# Nanobody designs against a Rab-GAP TBC domain-containing protein

The target is a Rab-GAP TBC domain-containing protein from Rhodosorus marinus.

Target sequence: MGDFYVMKMSQVRVYLNVHSYLLQAEIPDVYYHFKRHKVNPDLYMVNWVMSLFSKTTPLELTCRLWDVLLLDGDVGIFRIALGLIKHIAKVFTRCNQDECLHLLTKYPMYENNDEVIASVRSVSLSKRKFNKVVSKCKSEMRKGETVS

Starting nanobody, numbered sequentially along the chain: QVQLVESGGGSVQAGGSLRLSCAASGYTDSILVMGWFRQAPGKEREGVAALRTISGETYYADSVKGRFTVSLDNAKNTVYLQMNSLKPEDTALYYCAALRAVPEDYLRPEEYDYWGQGTQVTVSA

This is the structural model for those sequences.
């Protein structure tokens, strides 16, 4: 959490790549759709993290997501990001770039957010798996990119 | 919640024009498609026109192409249906509908989640 706010581009890029890797593994149809339509993680993930989802989700959902963050810690940010995308995956795959970004910045309001929270909880992401993916993403980056 | 309120219905002679309005209120930011539907007495509800709210792409039933135009005023969260060259067979109760997704069929009523109360359009010979 704190390291994300210290805006080192190499550290931010590692976490954006971690999100992309996890997105591909968890929701491959959306991963490839976002890639095809140039919906890159840097367009939405930084804002999601900086506001702790509060500027992009309706208030009632935000409060529920904050309960998840209290329980899960930093890994929870990535579980929530994947879960929000997973919940409306079928919607994303019918959308163009602007529509995808619209949904990622103004997340749909539901009368009952239990299904959204269930989607978040369905994401299989342990601290151990998270750390493995971080290490994998670091090793795949060029040494020069970590200096930039 | 999304609330949809139609207005602008009325009676007109064949060949005339009417403009329907549908004002959307509530949590409207995630509405991706808005549509117009109609139902004549004893008939099933049918799609008339639809619009993707972000791209502006429009879709029309063959029976109204060239005569009807759907448009959106984002500032007022209002969708319009301009109906020109009206025919008696256009007589129906007209409904506004909205969807938080992109449907497979823009003119199929079963795809839409939110509905207005309807406004009557009557076209006399």
């Amino acid at each position: 959490m704190g390291d994300f706010y210290v805006m080192k581009m190499s550290q931010v890029r590692v976490y954006l790549n971690v999100h992309s890797y996890l997105l591909q593994a968890e929701i491959p149809d959306v991963y490839y759709h976002f890639k095809r339509h140039k919906v890159n993680p840097d367009l939405y993930m930084v804002n999601w993290v900086m506001s702790l989802f509060s500027k992009t989700t309706p208030l009632e959902l935000t409060c529920r997501l904050w309960d998840v963050l209290l329980l899960d810690g930093d890994v929870g940010i990535f579980r929530i990001a994947l879960g929000l995308i997973k919940h409306i995956a079928k919607v994303f795959t019918r959308c163009n770039q602007d529509e995808c970004l619209h949904l990622l910045t103004k997340y749909p309001m539901y009368e009952n957010n239990d299904e959204v929270i269930a989607s978040v909880r369905s994401v299989s992401l342990s601290k151990r798996k998270f750390n493995k993916v971080v290490s994998k993403c670091k090793s795949e980056m060029r040494k020069g990119e970590t200096v930039s | 919640q999304v609330q949809l309120v139609e207005s602008g219905g009325g009676s007109v002679q064949a060949g005339g024009s009417l403009r329907l309005s549908c004002a959307a209120s509530g949590y409207t930011d995630s509405i991706l498609v808005m549509g117009w539907f109609r139902q004549a007495p004893g008939k099933e509800r049918e799609g008339v026109a639809a619009l993707r709210t972000i791209s502006g792409e429009t879709y029309y039933a063959d029976s109204v192409k060239g005569r009807f135009t759907v448009s959106l005023d984002n500032a007022k969260n209002t969708v319009y249906l301009q109906m020109n060259s009206l025919k008696p067979e256009d007589t129906a109760l007209y409904y506004c509908a909205a969807l938080r997704a992109v449907p497979e069929d823009y003119l199929r009523p079963e795809e839409y989640d939110y509905w207005g109360q309807g406004t009557q359009v009557t076209v006399s010979a």

All structures and outcomes here are computational predictions, and none has been tested experimentally.

## 1. S30→Y

In the starting design, the first baseline, binder S30 in CDR1 rests against target loop residue P108. With tyrosine in its place, predicted affinity falls sharply. The design has no reliable binding pose, possibly because the ring is too large for the space beside the loop.

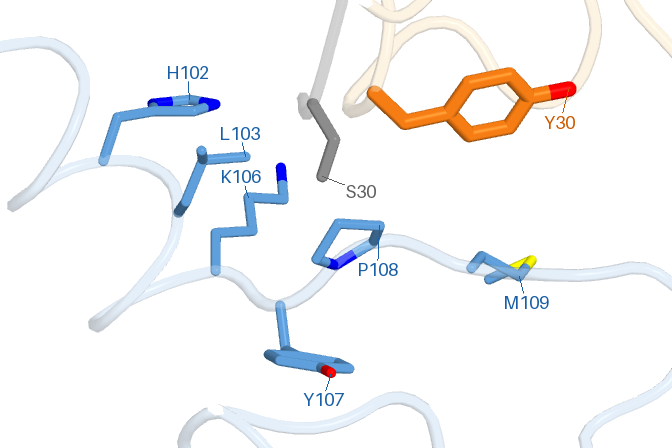
S30→Y beside target H102, L103 and K106 through M109, with the old side chain gray, the new one orange and target residues blue. In every panel, a dashed line is a polar contact in that particular model; a bond that most other predictions lack is treated as absent in the text.

## 2. L32→I

Binder L32 in CDR1, which only grazes target V91, C95 and L103, becomes isoleucine. Predicted affinity holds about level, and the baseline stays.

The pose shifts and I32 settles against target V91. Binder S30, I54 and S55 gain contacts with target Y110, L103 and E99, respectively, while binder D29 loses its backbone hydrogen bond to target H102 and binder A101 leaves target V91. These changes may roughly cancel.

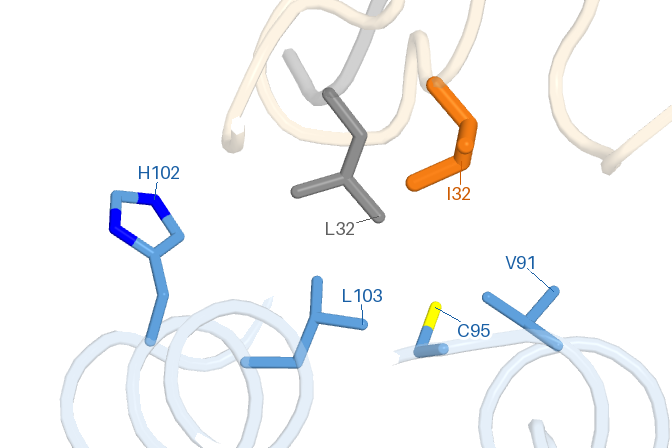
L32→I with target V91, C95, H102 and L103.

## 3. S30→G

This mutation removes the side chain of binder S30, which lies against target P108. Predicted affinity rises, and the design becomes the baseline.

G30 only brushes target L103 and P108. Binder R100 gains contact with target Y110, although the D29 hydrogen bond and A101 contact lost in design 2 disappear here too. Together with the tyrosine result, this suggests that CDR1 fits best with minimal bulk at position 30.

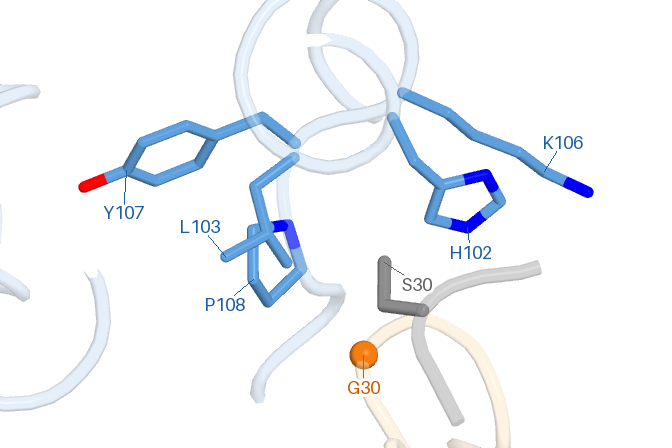
S30→G near target H102, L103, K106, Y107 and P108.

## 4. R100→L and P103→D

Both mutations lie in CDR3. Binder R100 hydrogen-bonds to the backbone of target M109 and leans on target Y110, while the backbone of binder P103 hydrogen-bonds to target R94.

The pair brings a large fall in predicted affinity and leaves the pose uncertain. Leucine cannot make arginine's side-chain hydrogen bond, and aspartate lacks proline's rigidity, but their effects cannot be separated here.

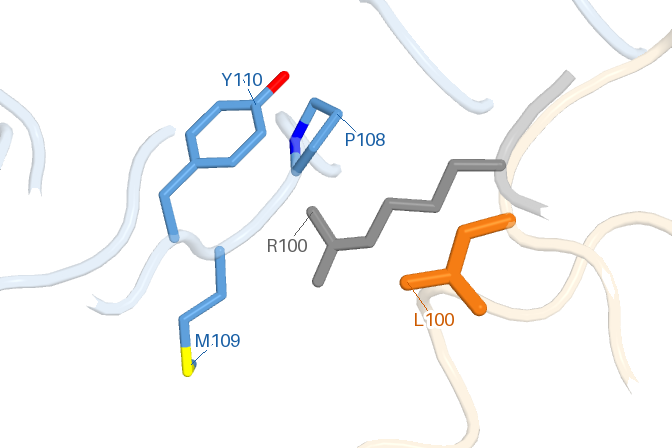
R100→L with target P108, M109 and Y110.

## 5. R100→N

Binder R100, which reaches target M109 and Y110, is now replaced alone, by asparagine. Predicted affinity falls steeply.

N100 makes only a faint contact with target V91. Binder Y27 loses target Y110 and E111, though binder D29 regains its hydrogen bond to target H102. Asparagine is polar but probably too short to hold the target loop as arginine does.

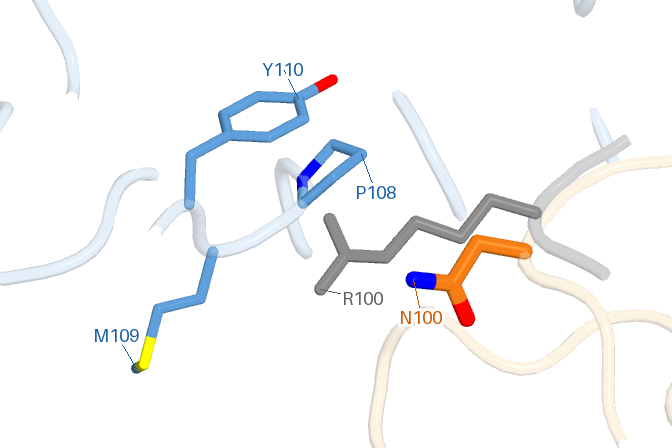
R100→N beside target P108, M109 and Y110.

## 6. S55→Y

Tyrosine replaces binder S55, a CDR2 residue in marginal contact with target N96. The result is a large fall in predicted affinity, with no dependable pose. A bulky ring may not fit at this polar edge of the site.

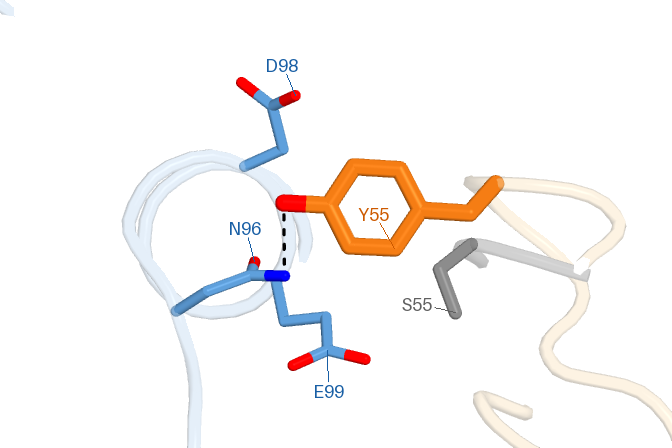
S55→Y with target N96, D98 and E99.

## 7. V102→D

Binder V102 in CDR3, which lies against target R94 and hydrogen-bonds to it through the backbone, becomes aspartate. Predicted affinity falls far below the baseline, and the binder cannot be placed with confidence.

Although aspartate could pair with arginine, this position seems to need nonpolar contact, perhaps with the hydrocarbon stem of target R94.

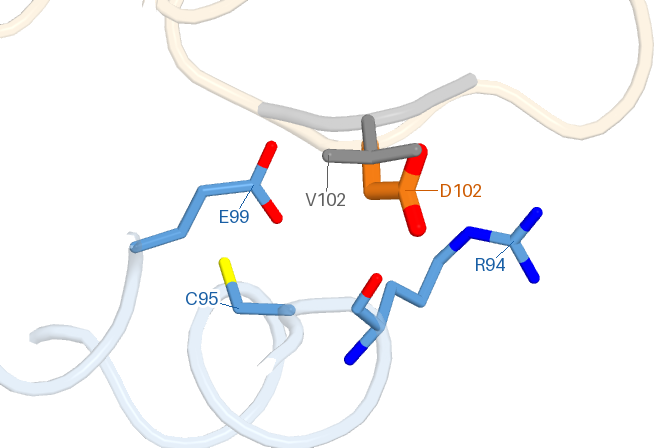
V102→D, laid onto the earlier design's pose, with target R94, C95 and E99.

## 8. P103→K

Lysine replaces binder P103, whose backbone hydrogen-bonds to target R94. Predicted affinity falls markedly.

K103 keeps only slight contact with target R94, and a salt bridge gained between binder E104 and that arginine does not compensate. Proline may hold CDR3 in the shape needed for the backbone bond, which would also fit design 4.

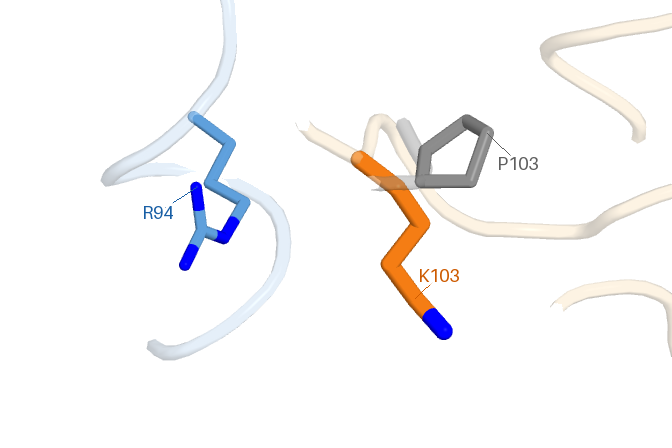
P103→K beside target R94.

## 9. E104→S

Binder E104 in CDR3, only loosely in touch with target R94 in the baseline, becomes serine. There is little change in predicted affinity, and the mutation is not kept.

S104 is just as peripheral, and binder R100 loses contact with target Y110. A negative charge at position 104 appears dispensable.

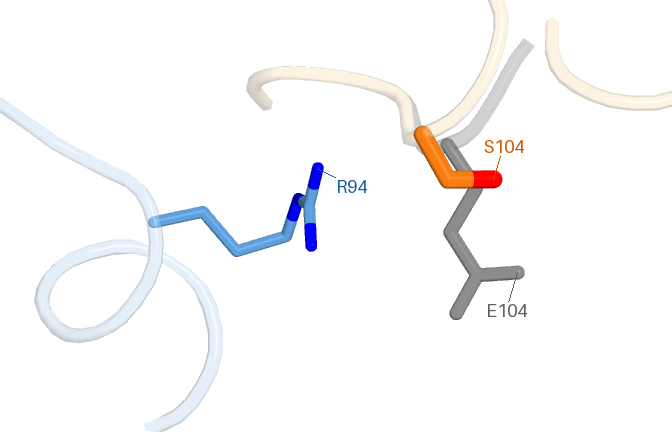
E104→S beside target R94.

## 10. L32→F

In the baseline, binder L32 sits against target L103. When it becomes phenylalanine, predicted affinity falls substantially.

F32 touches both target V91 and L103, and binder R52 gains a hydrogen bond to the backbone of target R94. These added contacts do not explain the fall. Since isoleucine was tolerated, the larger ring may strain the fit.

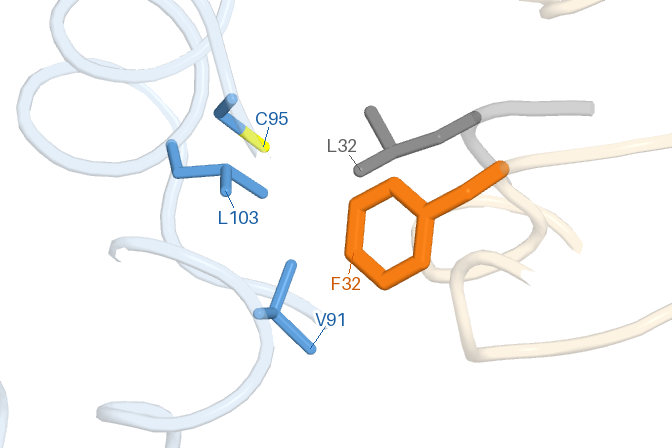
L32→F with target V91, C95 and L103.

## 11. R52→Y

Binder R52 in CDR2, which forms a salt bridge with target E99, becomes tyrosine. A steep fall in predicted affinity follows, and no trustworthy pose emerges. Neutral tyrosine cannot supply the charge pairing that probably anchors CDR2 on this acidic stretch of helix.

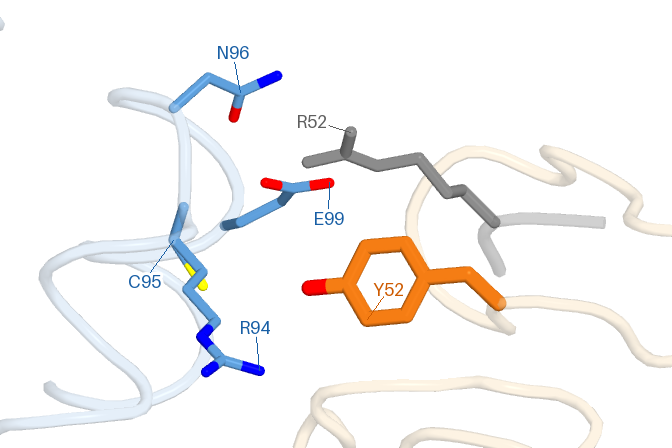
R52→Y with target R94, C95, N96 and E99.

## 12. G30→S and I54→L

Binder G30, lightly touching target L103 and P108, reverts to serine. Binder I54 in CDR2, which lies across target D98, E99 and H102, becomes leucine. Predicted affinity falls by a wide margin.

S30 again meets target P108, and L54 keeps target E99 and H102 but loses D98. Binder Y27 and R100 both leave target Y110, while binder D29 recovers its bond to target H102. Design 3 suggests that the reversion contributes; the leucine's share is unknown.

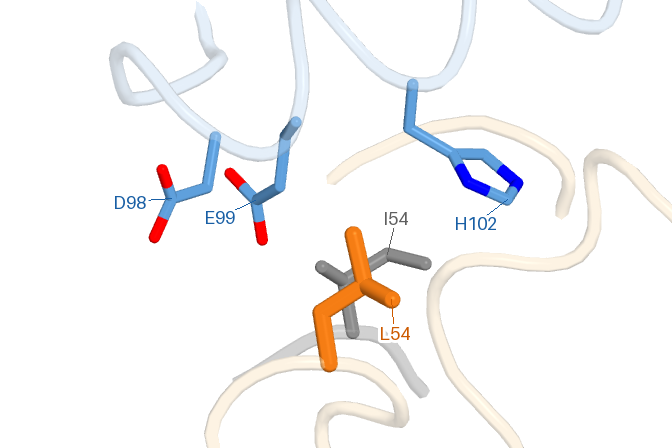
I54→L with target D98, E99 and H102.

## 13. D29→N and S55→T

Binder D29 in CDR1 forms a salt bridge with target K106, and binder S55 skims target N96. With asparagine and threonine in their places, predicted affinity rises, and both mutations enter the baseline.

N29 gives up the salt bridge but nestles against target K106, P108 and M109, forming a backbone-to-backbone hydrogen bond with M109. T55 lightly touches target N96 and E99, and binder R100 loses target Y110. Closer pairing with the target loop is a plausible cause, but neither mutation is tested alone.

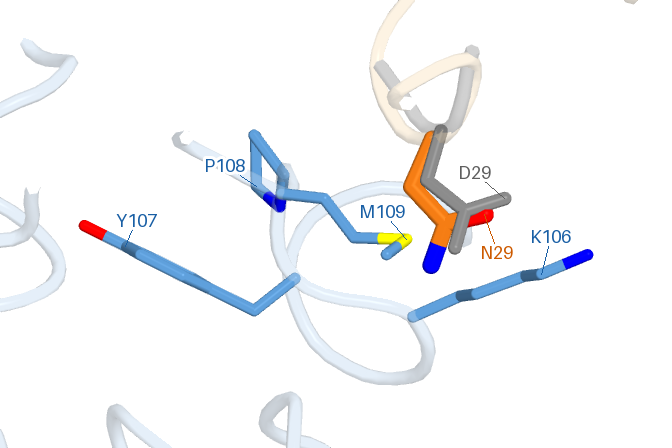
D29→N with target K106, Y107, P108 and M109.

## 14. L32→E

Glutamate replaces binder L32, which contacts target L103. Predicted affinity falls heavily, and the design lacks a credible pose. Placing a charge against a hydrophobic patch, close to acidic target E99, is probably costly. Across its variants, position 32 appears to suit a medium-sized aliphatic residue.

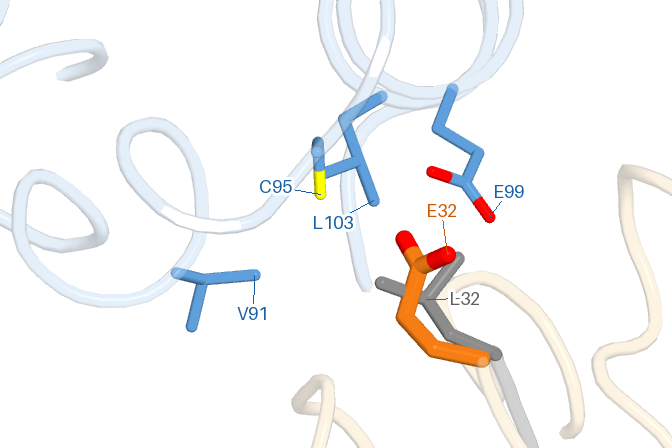
L32→E, laid onto the earlier design's pose, with target V91, C95, E99 and L103.

## 15. Y27→L and N29→V

In CDR1, binder Y27 spans target M109, Y110 and E111. Binder N29 contacts target K106, P108 and M109 and pairs with the M109 backbone. Changing them to leucine and valine makes predicted affinity fall sharply, and the pose becomes unreliable.

Leucine offers less surface than tyrosine, and branched valine may disfavor the backbone shape that asparagine adopts. Either or both could be responsible.

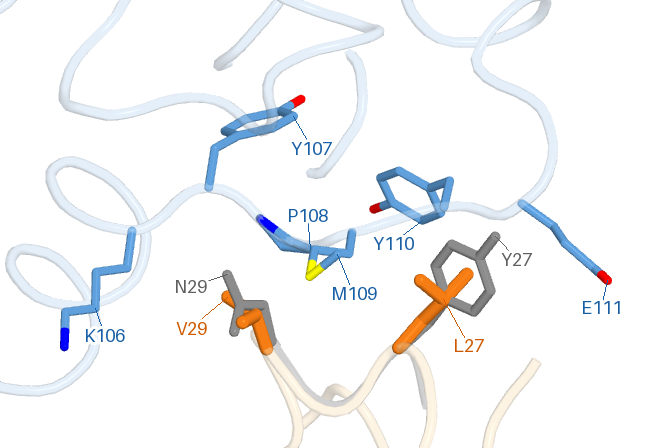
Y27→L and N29→V along target K106 through E111.

## 16. A101→T

Binder A101 in CDR3, just within reach of target V91, becomes threonine. Predicted affinity rises, making this design the baseline.

T101 sits firmly against target V91. Its branched, methyl-bearing side chain probably fills space that alanine leaves open.

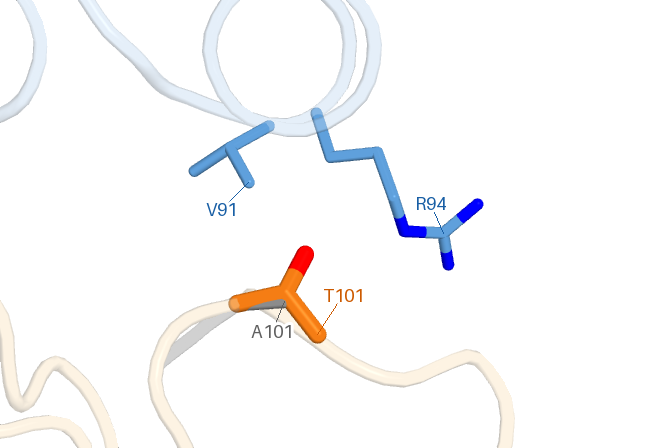
A101→T with target V91 and R94.

## Final design and target preferences

Design 16 is the best overall. It carries D29→N, S30→G, S55→T and A101→T, and has a confidently modelled interface and a predicted affinity far above that of the starting nanobody.

Final sequence: QVQLVESGGGSVQAGGSLRLSCAASGYTNGILVMGWFRQAPGKEREGVAALRTITGETYYADSVKGRFTVSLDNAKNTVYLQMNSLKPEDTALYYCAALRTVPEDYLRPEEYDYWGQGTQVTVSA

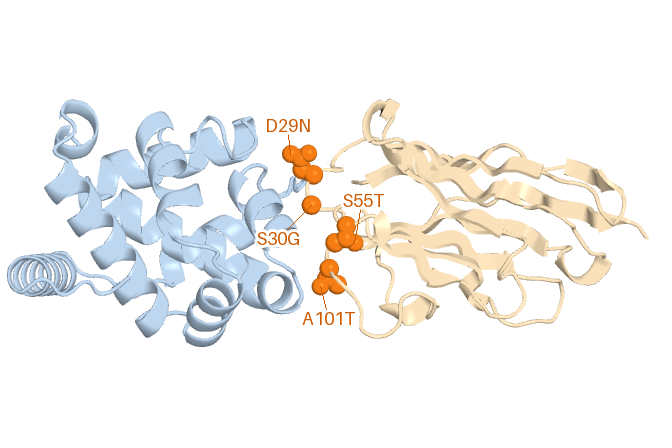
The whole final complex, with the target pale blue, the binder pale orange and side chains that differ from the start as orange spheres.

Along the target loop from P108 to E111, the predictions favor minimal bulk at binder position 30 and a long hydrogen-bond donor, arginine, at 100. In the final model, that arginine bonds to the target M109 backbone and contacts target Y110. Binder Y27 covers the loop and binder N29 pairs with its backbone, although their individual contributions are unresolved.

On the helical surface, the predictions favor a medium aliphatic side chain at binder position 32 against target L103, and threonine over alanine at 101 against target V91. Target E99 is best met by a positive charge at binder position 52, with binder I54 lying alongside. Target R94 is held by the backbones of binder V102 and P103, where a nonpolar side chain and a rigid proline appear preferred, while binder position 104 tolerates losing its charge.

The predictions argue against aromatic rings at binder positions 30, 32, 52 and 55, acidic residues at 32 and 102, a shorter side chain at 100, and replacing the proline at 103.